Target, the type VII secretion protein EsaB from Staphylococcus pettenkoferi: MINHKKVSIDFTNYGHDIYDLVIPLSITLKKLISLVIEDLELTIYILPNKAEILGKNILINENEYLSDTQIANGDIIKFI

Starting nanobody, numbered sequentially rather than by an antibody scheme: EVQLVESGGGLVQAGGSLRLSCAASGSISPDDAMGWYRQAPGKQRVVVASIRVLIFRIYSNSVKGRFTISRDNAKNTVYLQMNSLKPEDTAVYYCWLLNPSKNRYWGQGTQVTVSS

Folding the sequences together gives this model.
């Protein structure tokens, strides 16, 4: 069974907004980034390859599966 | 070739609800992403929501907690349930589809007008 989380993603370092997502955890951060950019038609000149879970001092690199992280419902995931 | 037909727009009082529908036909796949844009008078088109077949949904912050996107794969139809409507939600709403080959299609739009 695929588990999912309700999170916010913060693209403000890349000139975009904060978005609310319902995401599966069985994907990598890199895959998540590509799907968000594609679905929202975001213009990004340099792709993010890291994110921080705000308030938890946790970094997530692009090749990590989200299921291997401490992501929880309500987390804000900020791309650095 | 994909064709998208929106319906369900109209005039509604603030605080009210509307449900938009978008029926897709032609070369449709369960792997297609679908979603909604909106365009208010004098403003740029913005994404409102998207959905993929797996539980993967994206919402703009401006509609947080008020709008819900859903999809009926048997009918090739995507829905946008809009609750707690505000005058700021007044816009033409466009359904869109993105296939795995990265071709994007959209319909002619449906007007939503929210009165005070």
């Amino acid at each position: 069974m695929i588990n999912h989380k309700k999170v916010s993603i913060d693209f403000t370092n890349y000139g975009h907004d904060i978005y609310d997502l319902v995401i599966p955890l069985s994907i990598t951060l890199k895959k998540l980034i590509s799907l968000v950019i594609e679905d929202l038609e975001l213009t990004i000149y340099i792709l993010p390859n890291k994110a921080e879970i705000l308030g938890k001092n946790i970094l997530i690199n692009e090749n990590e599966y989200l299921s291997d992280t401490q992501i929880a419902n309500g987390d804000i995931i900020k791309f650095i | 070739e994909v064709q998208l037909v929106e319906s369900g727009g109209g005039l509604v009082q603030a605080g009210g609800s509307l449900r938009l529908s978008c029926a897709a036909s032609g070369s449709i796949s369960p792997d297609d992403a679908m979603g909604w844009y909106r365009q208010a008078p004098g403003k740029q088109r913005v994404v409102v929501a998207s959905i993929r077949v797996l539980i993967f949904r994206i919402y703009s912050n401006s509609v947080k907690g008020r709008f819900t996107i859903s999809r009926d794969n048997a009918k090739n139809t995507v829905y946008l349930q809009m609750n707690s409507l505000k005058p700021e939600d007044t816009a033409v709403y466009y359904c869109w589809l993105l296939n795995p080959s990265k071709n994007r299609y959209w319909g002619q739009g449906t007007q939503v007008t929210v009165s005070s």

The site has two parts. The nanobody's CDR2 runs along a target strand, with backbone hydrogen bonds to D20 and V22, and reaches into a hydrophobic patch formed by target L21, I23, P24, L32, L35, V36 and L40. Next to this, the target's acidic E38, D39 and E41 meet basic residues from CDR2, CDR3 and the framework.

Every structure and binding effect described here is computed, not measured. Each step makes replacements in the template, the best design so far.

## Step 1: R57V

Binder R57 lies against target V22, and their backbones share a hydrogen bond. Replacing it with valine is expected to make little difference, so the template stays. Valine keeps both contacts, and binder L54 and I55 gain backbone hydrogen bonds to target H4. Strand pairing uses the main chain, which probably explains why arginine is dispensable.

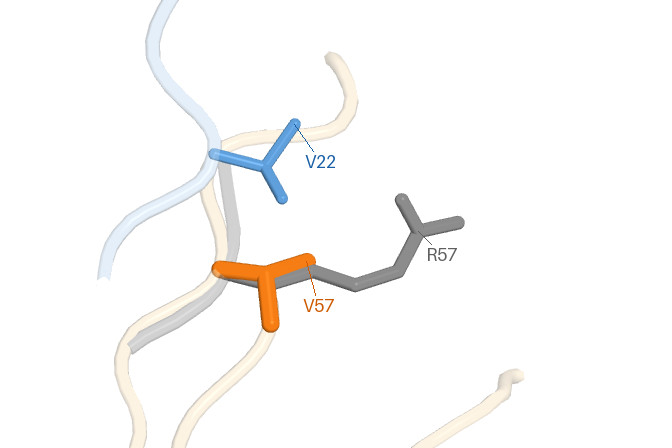
R57V beside target V22, with the old side chain gray, the new one orange and target residues blue. Only one of the repeated predictions is pictured each time, with dashes for its possible hydrogen bonds; the text goes by what most predictions agree on, which may be fewer bonds.

## Step 2: S50E, R57N and Y59N

Binder S50 hydrogen-bonds to target D39, while R57 and Y59 pair with the backbone of target V22 and D20. Together, the three replacements are expected to hurt badly and are dropped. The variant has no reliable modelled position on the target. Glutamate may be repelled by D39, but no single replacement can be blamed.

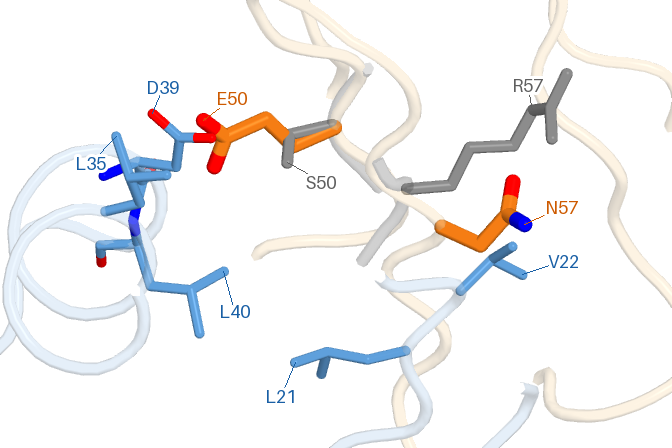
R57N and S50E laid onto the earlier pose, near target L21, V22, L35, D39 and L40.

## Step 3: I55A and Y59T

Binder I55 only grazes target V22, I23 and P24, and Y59 bonds to the backbone of target D20. Predicted binding is about the same with alanine and threonine, and the template stands. A55 is just as peripheral and T59 keeps the backbone bond, suggesting that neither large side chain is essential here.

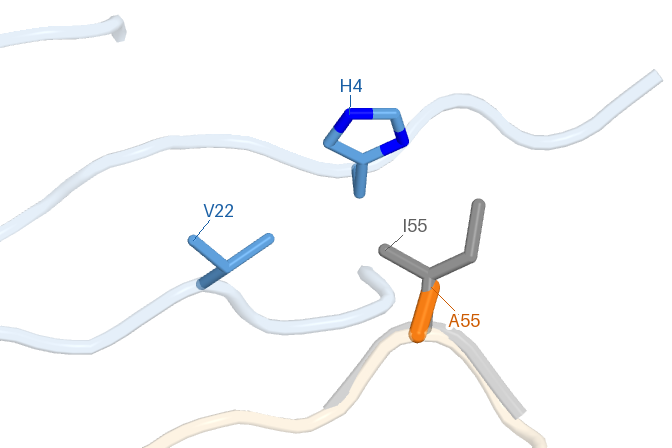
I55A with target H4 and V22.

## Step 4: L54F and F56R

Binder L54 has no lasting target contact, whereas F56 sits among target L21, I23, P24, L32 and L35. This pair is expected to hurt and is set aside. No dependable arrangement of the complex emerges. Placing a charge in the hydrophobic patch is a plausible cause, though L54F could contribute.

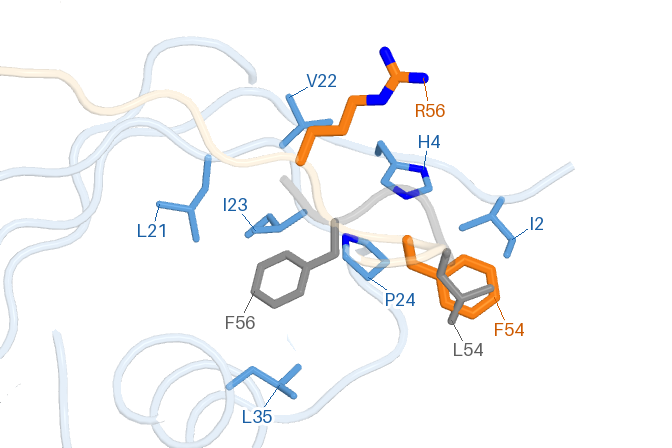
F56R and L54F near target I2, H4, L21, V22, I23, P24 and L35.

## Step 5: Y59K

Binder Y59, the backbone partner of target D20, is now replaced alone. Lysine is expected to hurt a great deal and is not kept. The variant cannot be placed with confidence, so no contacts explain the loss. An opposite charge beside D20 is evidently no guarantee of a better prediction.

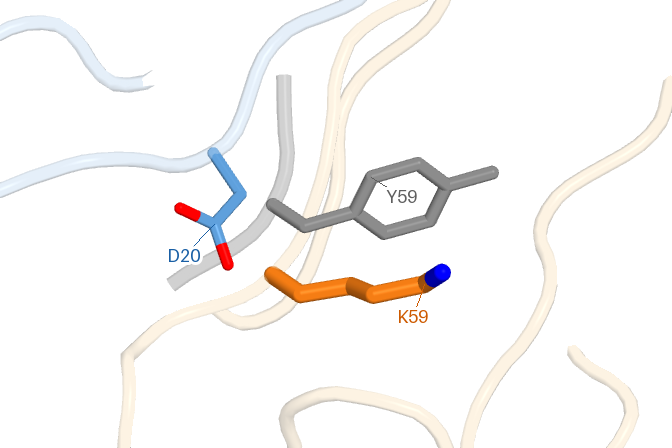
Y59K beside target D20.

## Step 6: F56Y

This replacement adds a hydroxyl to binder F56, the ring lying against target L21, I23, P24, L32 and L35. It is expected to help greatly, and the variant becomes the template.

Tyrosine trades target P24 for V36 and hydrogen-bonds to D39 and the backbone of L35 and V36. Binder S50 lets go of D39, while R52 and R104 add contacts with it and I58 reaches target Y19. The likely benefit is a ring that still fills the patch while finding polar partners at its edge.

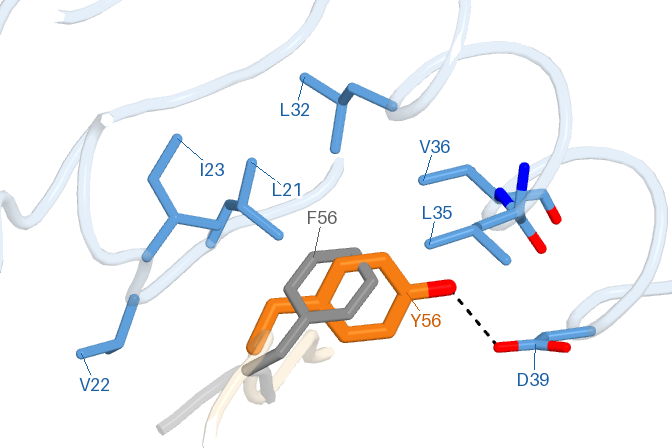
F56Y among target L21, V22, I23, L32, L35, V36 and D39.

## Step 7: I55T

In the new template, binder I55 rests on target L35. With threonine there, the expected effect is to hurt sharply, so isoleucine stays. T55 merely brushes target H4, V22, I23 and P24, and binder Y56 loses target L21 and V36. In this version of the loop, isoleucine may help seat the neighboring tyrosine.

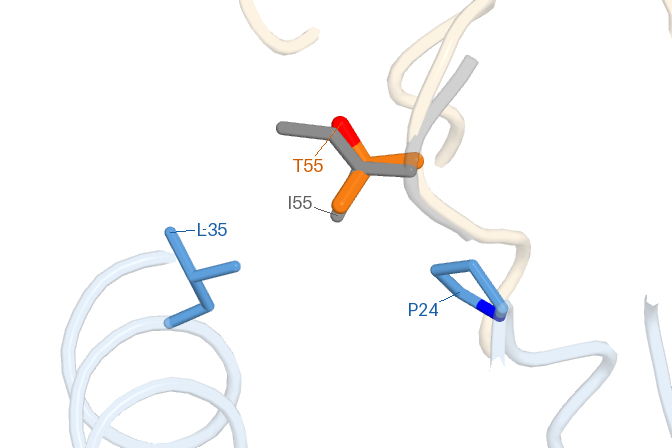
I55T near target P24 and L35.

## Step 8: L54P and Y56F

Binder L54 is at the fringe of target P24, and Y56 fills the hydrophobic patch and hydrogen-bonds to target L35, V36 and D39. The two replacements are expected to help, and both enter the template.

F56 gives up those hydrogen bonds and lies against target I23, P24, L32 and L35. Binder I55 now packs against target H4, and Y59 against target D20. The design differs from the start only by L54P, so proline accounts for the net gain. Having no stable target contact, it probably acts by shaping the loop.

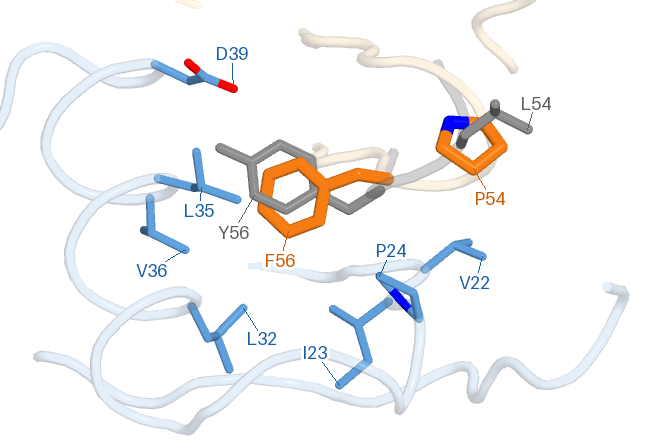
Y56F and L54P near target V22, I23, P24, L32, L35, V36 and D39.

## Step 9: P30S, I55T and R57Q

Binder P30, in CDR1, makes no regular target contact, I55 leans on target H4, and R57 pairs with target V22. This combination is also expected to help, and all three are carried forward.

S30 stays off the interface, T55 touches both H4 and P24, and Q57 preserves the pairing. Binder F56 exchanges target I23 for V36. The credit cannot be divided from this step, but the contrast with step 7 suggests that threonine's effect depends on the surrounding loop.

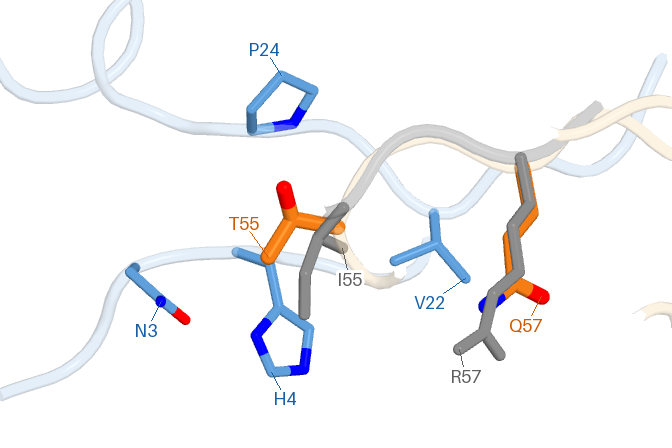
I55T and R57Q near target N3, H4, V22 and P24.

## Step 10: Q57R

Arginine returns in place of binder Q57, which packs and pairs with target V22. The reversal is expected to hurt, so glutamine remains. The V22 contacts survive, but binder T55 loses target P24, and F56 moves from target V36 to L21 and I23. Glutamine therefore contributes in this template, perhaps by influencing how its neighbors sit.

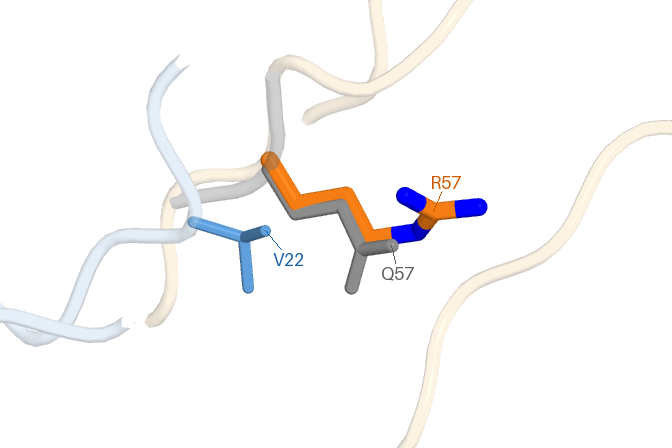
Q57R beside target V22.

## Step 11: R104Y

In CDR3, binder R104 forms a salt bridge with target E41 and hydrogen-bonds to the backbone of E38 and D39. Tyrosine is expected to hurt severely and is rejected. It still touches E41 and bonds to E38, but the salt bridge and the D39 bond disappear. This acidic stretch appears to need the positive charge and multiple hydrogen-bond donors of arginine.

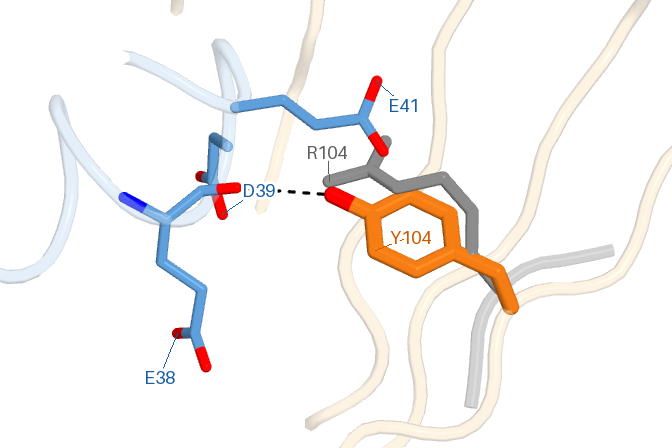
R104Y with target E38, D39 and E41.

## Step 12: I58V

Binder I58 nestles among target Y19, L21, V36 and L40. Shortening it by one carbon is expected to hurt, and the template is unchanged. Valine retains the other contacts but no longer reaches V36, probably leaving the patch underfilled.

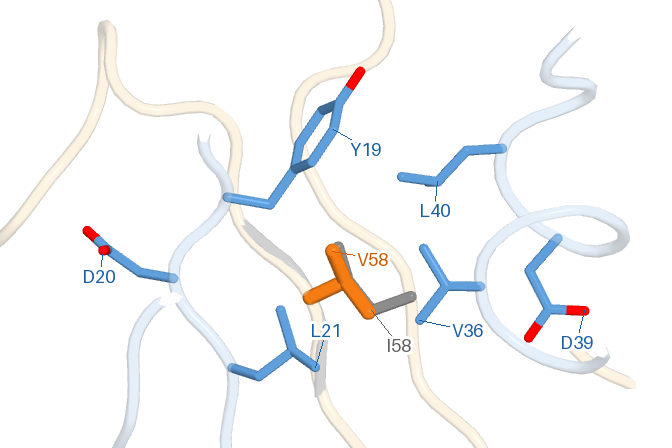
I58V among target Y19, D20, L21, V36, D39 and L40.

## Step 13: T55E and Y59R

Binder T55 touches target H4 and P24, while Y59 packs against target D20 and bonds to its backbone. The pair is expected neither to help nor to hurt appreciably, and is not adopted. All those contacts persist, and R59 adds a salt bridge to D20. Water may compete with that bridge, or the replacements may offset each other. Either way, positive charge alone is unlikely to explain the lysine result in step 5.

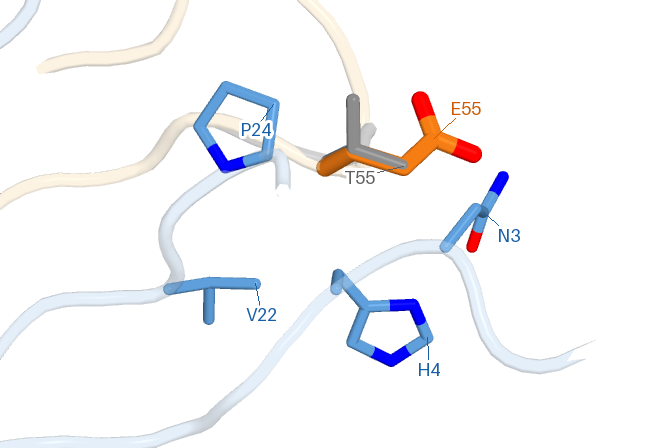
T55E near target N3, H4, V22 and P24.

## Step 14: P54A and T55V

Binder P54 just skims target V22, and T55 rests against target H4 and P24. These replacements are expected to hurt considerably, so both original residues stay. A54 makes no consistent contact, V55 loosens from H4 and P24, and binder F56 swaps target V36 for I23. Losing proline's rigidity, threonine's hydroxyl or both may unsettle the loop.

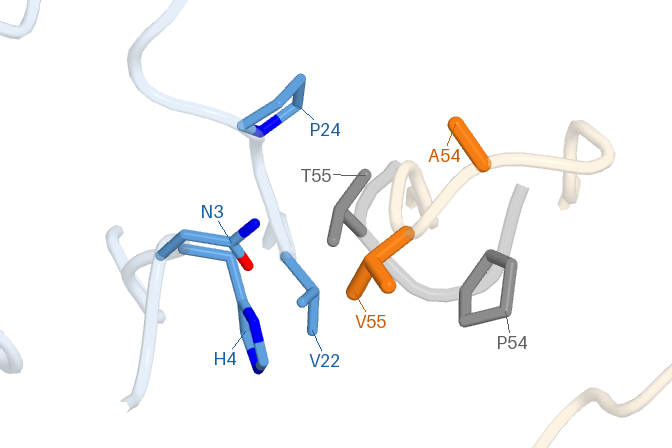
T55V and P54A near target N3, H4, V22 and P24.

## Step 15: P54E and T55I

The same binder positions change again, P54 at the edge of target V22 and T55 on H4 and P24. A large loss of binding is predicted, and the template holds. E54 finds no lasting partner, I55 has only glancing contacts, and binder F56 picks up target I23. Isoleucine worked beside proline in step 8, which casts suspicion on losing the proline without proving it responsible.

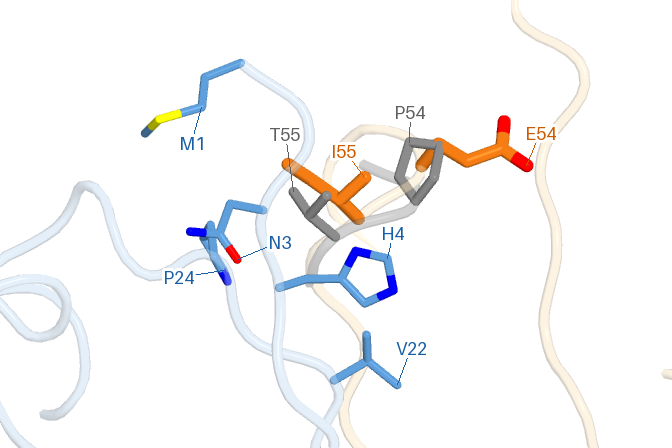
T55I and P54E near target M1, N3, H4, V22 and P24.

## Step 16: S50N, Y59L and L98T

Binder S50 now hardly meets target D39, Y59 packs and pairs with target D20, and L98 lies against target E38. The trio is expected to hurt heavily and is discarded. N50 gains a hydrogen bond to D39, but L59 keeps only its backbone bond, T98 nearly leaves E38, and binder R104 loses its bond to E38. These scattered losses probably outweigh the new bond.

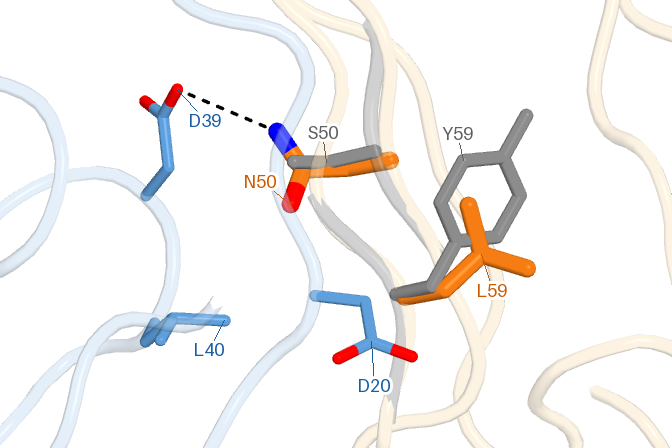
Y59L and S50N near target D20, D39 and L40.

## Step 17: R52K

Binder R52 lies along target L35 and forms salt bridges with E38 and D39. Lysine keeps the charge, yet is expected to hurt greatly, so arginine is retained. Both salt bridges vanish and only a faint L35 contact remains. Arginine's longer reach and broad guanidinium group probably let it engage both acids at once.

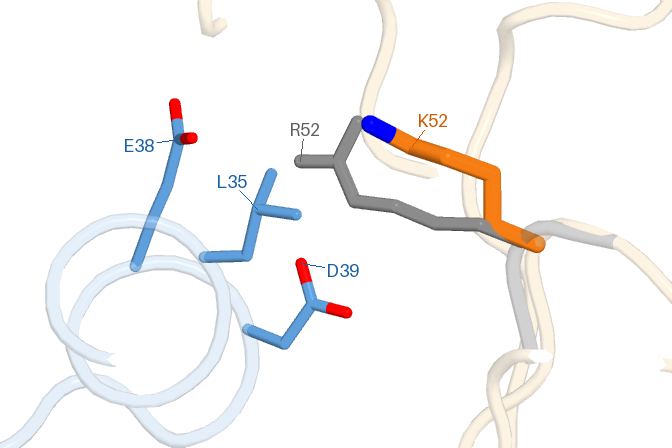
R52K with target L35, E38 and D39.

## Step 18: R52S, Y59V and L98H

Binder R52 bridges target E38 and D39, Y59 sits on target D20, and L98 touches E38. Replacing all three is expected to hurt badly, and the template stays. The model yields no trustworthy complex. Losing R52 is a likely contributor given step 17, though the other replacements may matter too.

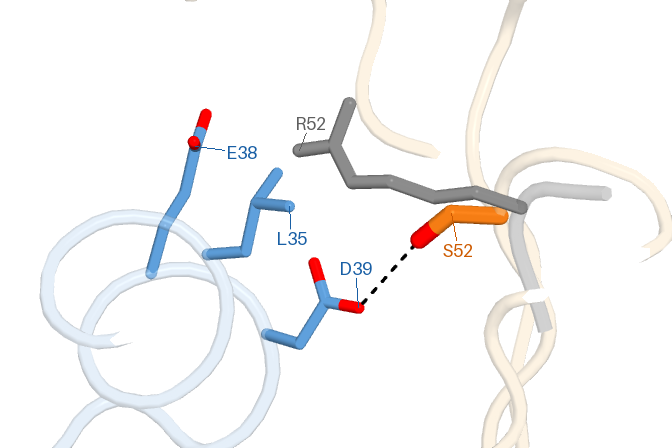
R52S near target L35, E38 and D39.

## What the target wants

The best design comes from step 9 and carries P30S, L54P, I55T and R57Q. Its modelled interface is confident, and it is predicted to bind much better than the start.

Final sequence: EVQLVESGGGLVQAGGSLRLSCAASGSISSDDAMGWYRQAPGKQRVVVASIRVPTFQIYSNSVKGRFTISRDNAKNTVYLQMNSLKPEDTAVYYCWLLNPSKNRYWGQGTQVTVSS

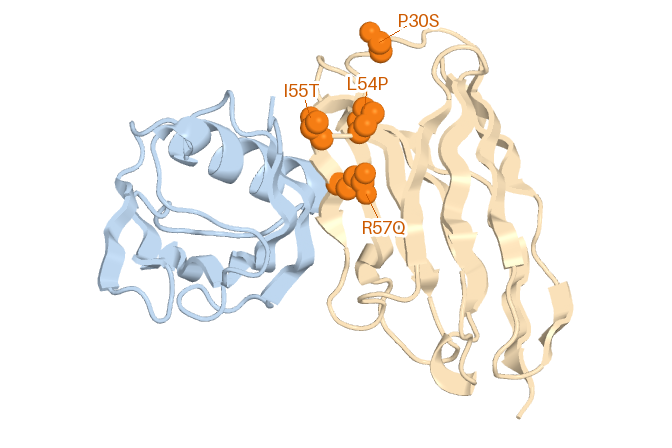
The final complex, with the target pale blue, the binder pale orange and side chains that differ from the start as orange spheres.

The predictions favor a CDR2 that pairs with target V22 and D20 through the backbone of binder positions 57 and 59. Glutamine beats arginine at 57 in the final loop, and no replacement tried improves on tyrosine at 59. The hydrophobic patch is best filled by isoleucine at binder 58 and an aromatic ring at 56: tyrosine beside L54, or phenylalanine beside P54. Proline at 54 is favored, apparently for loop shape. Threonine at 55 meets target H4 and P24 in that setting, but may not transfer to another loop.

For target E38, D39 and E41, the predictions favor arginine at binder 52 and 104. Binder Y37, W96, L98 and K102 also touch these acids, though none is tested alone. They argue against replacing either arginine, shortening I58, putting lysine at 59 or replacing P54 and T55 together, and they show that an added salt bridge or hydrogen bond need not make a better design.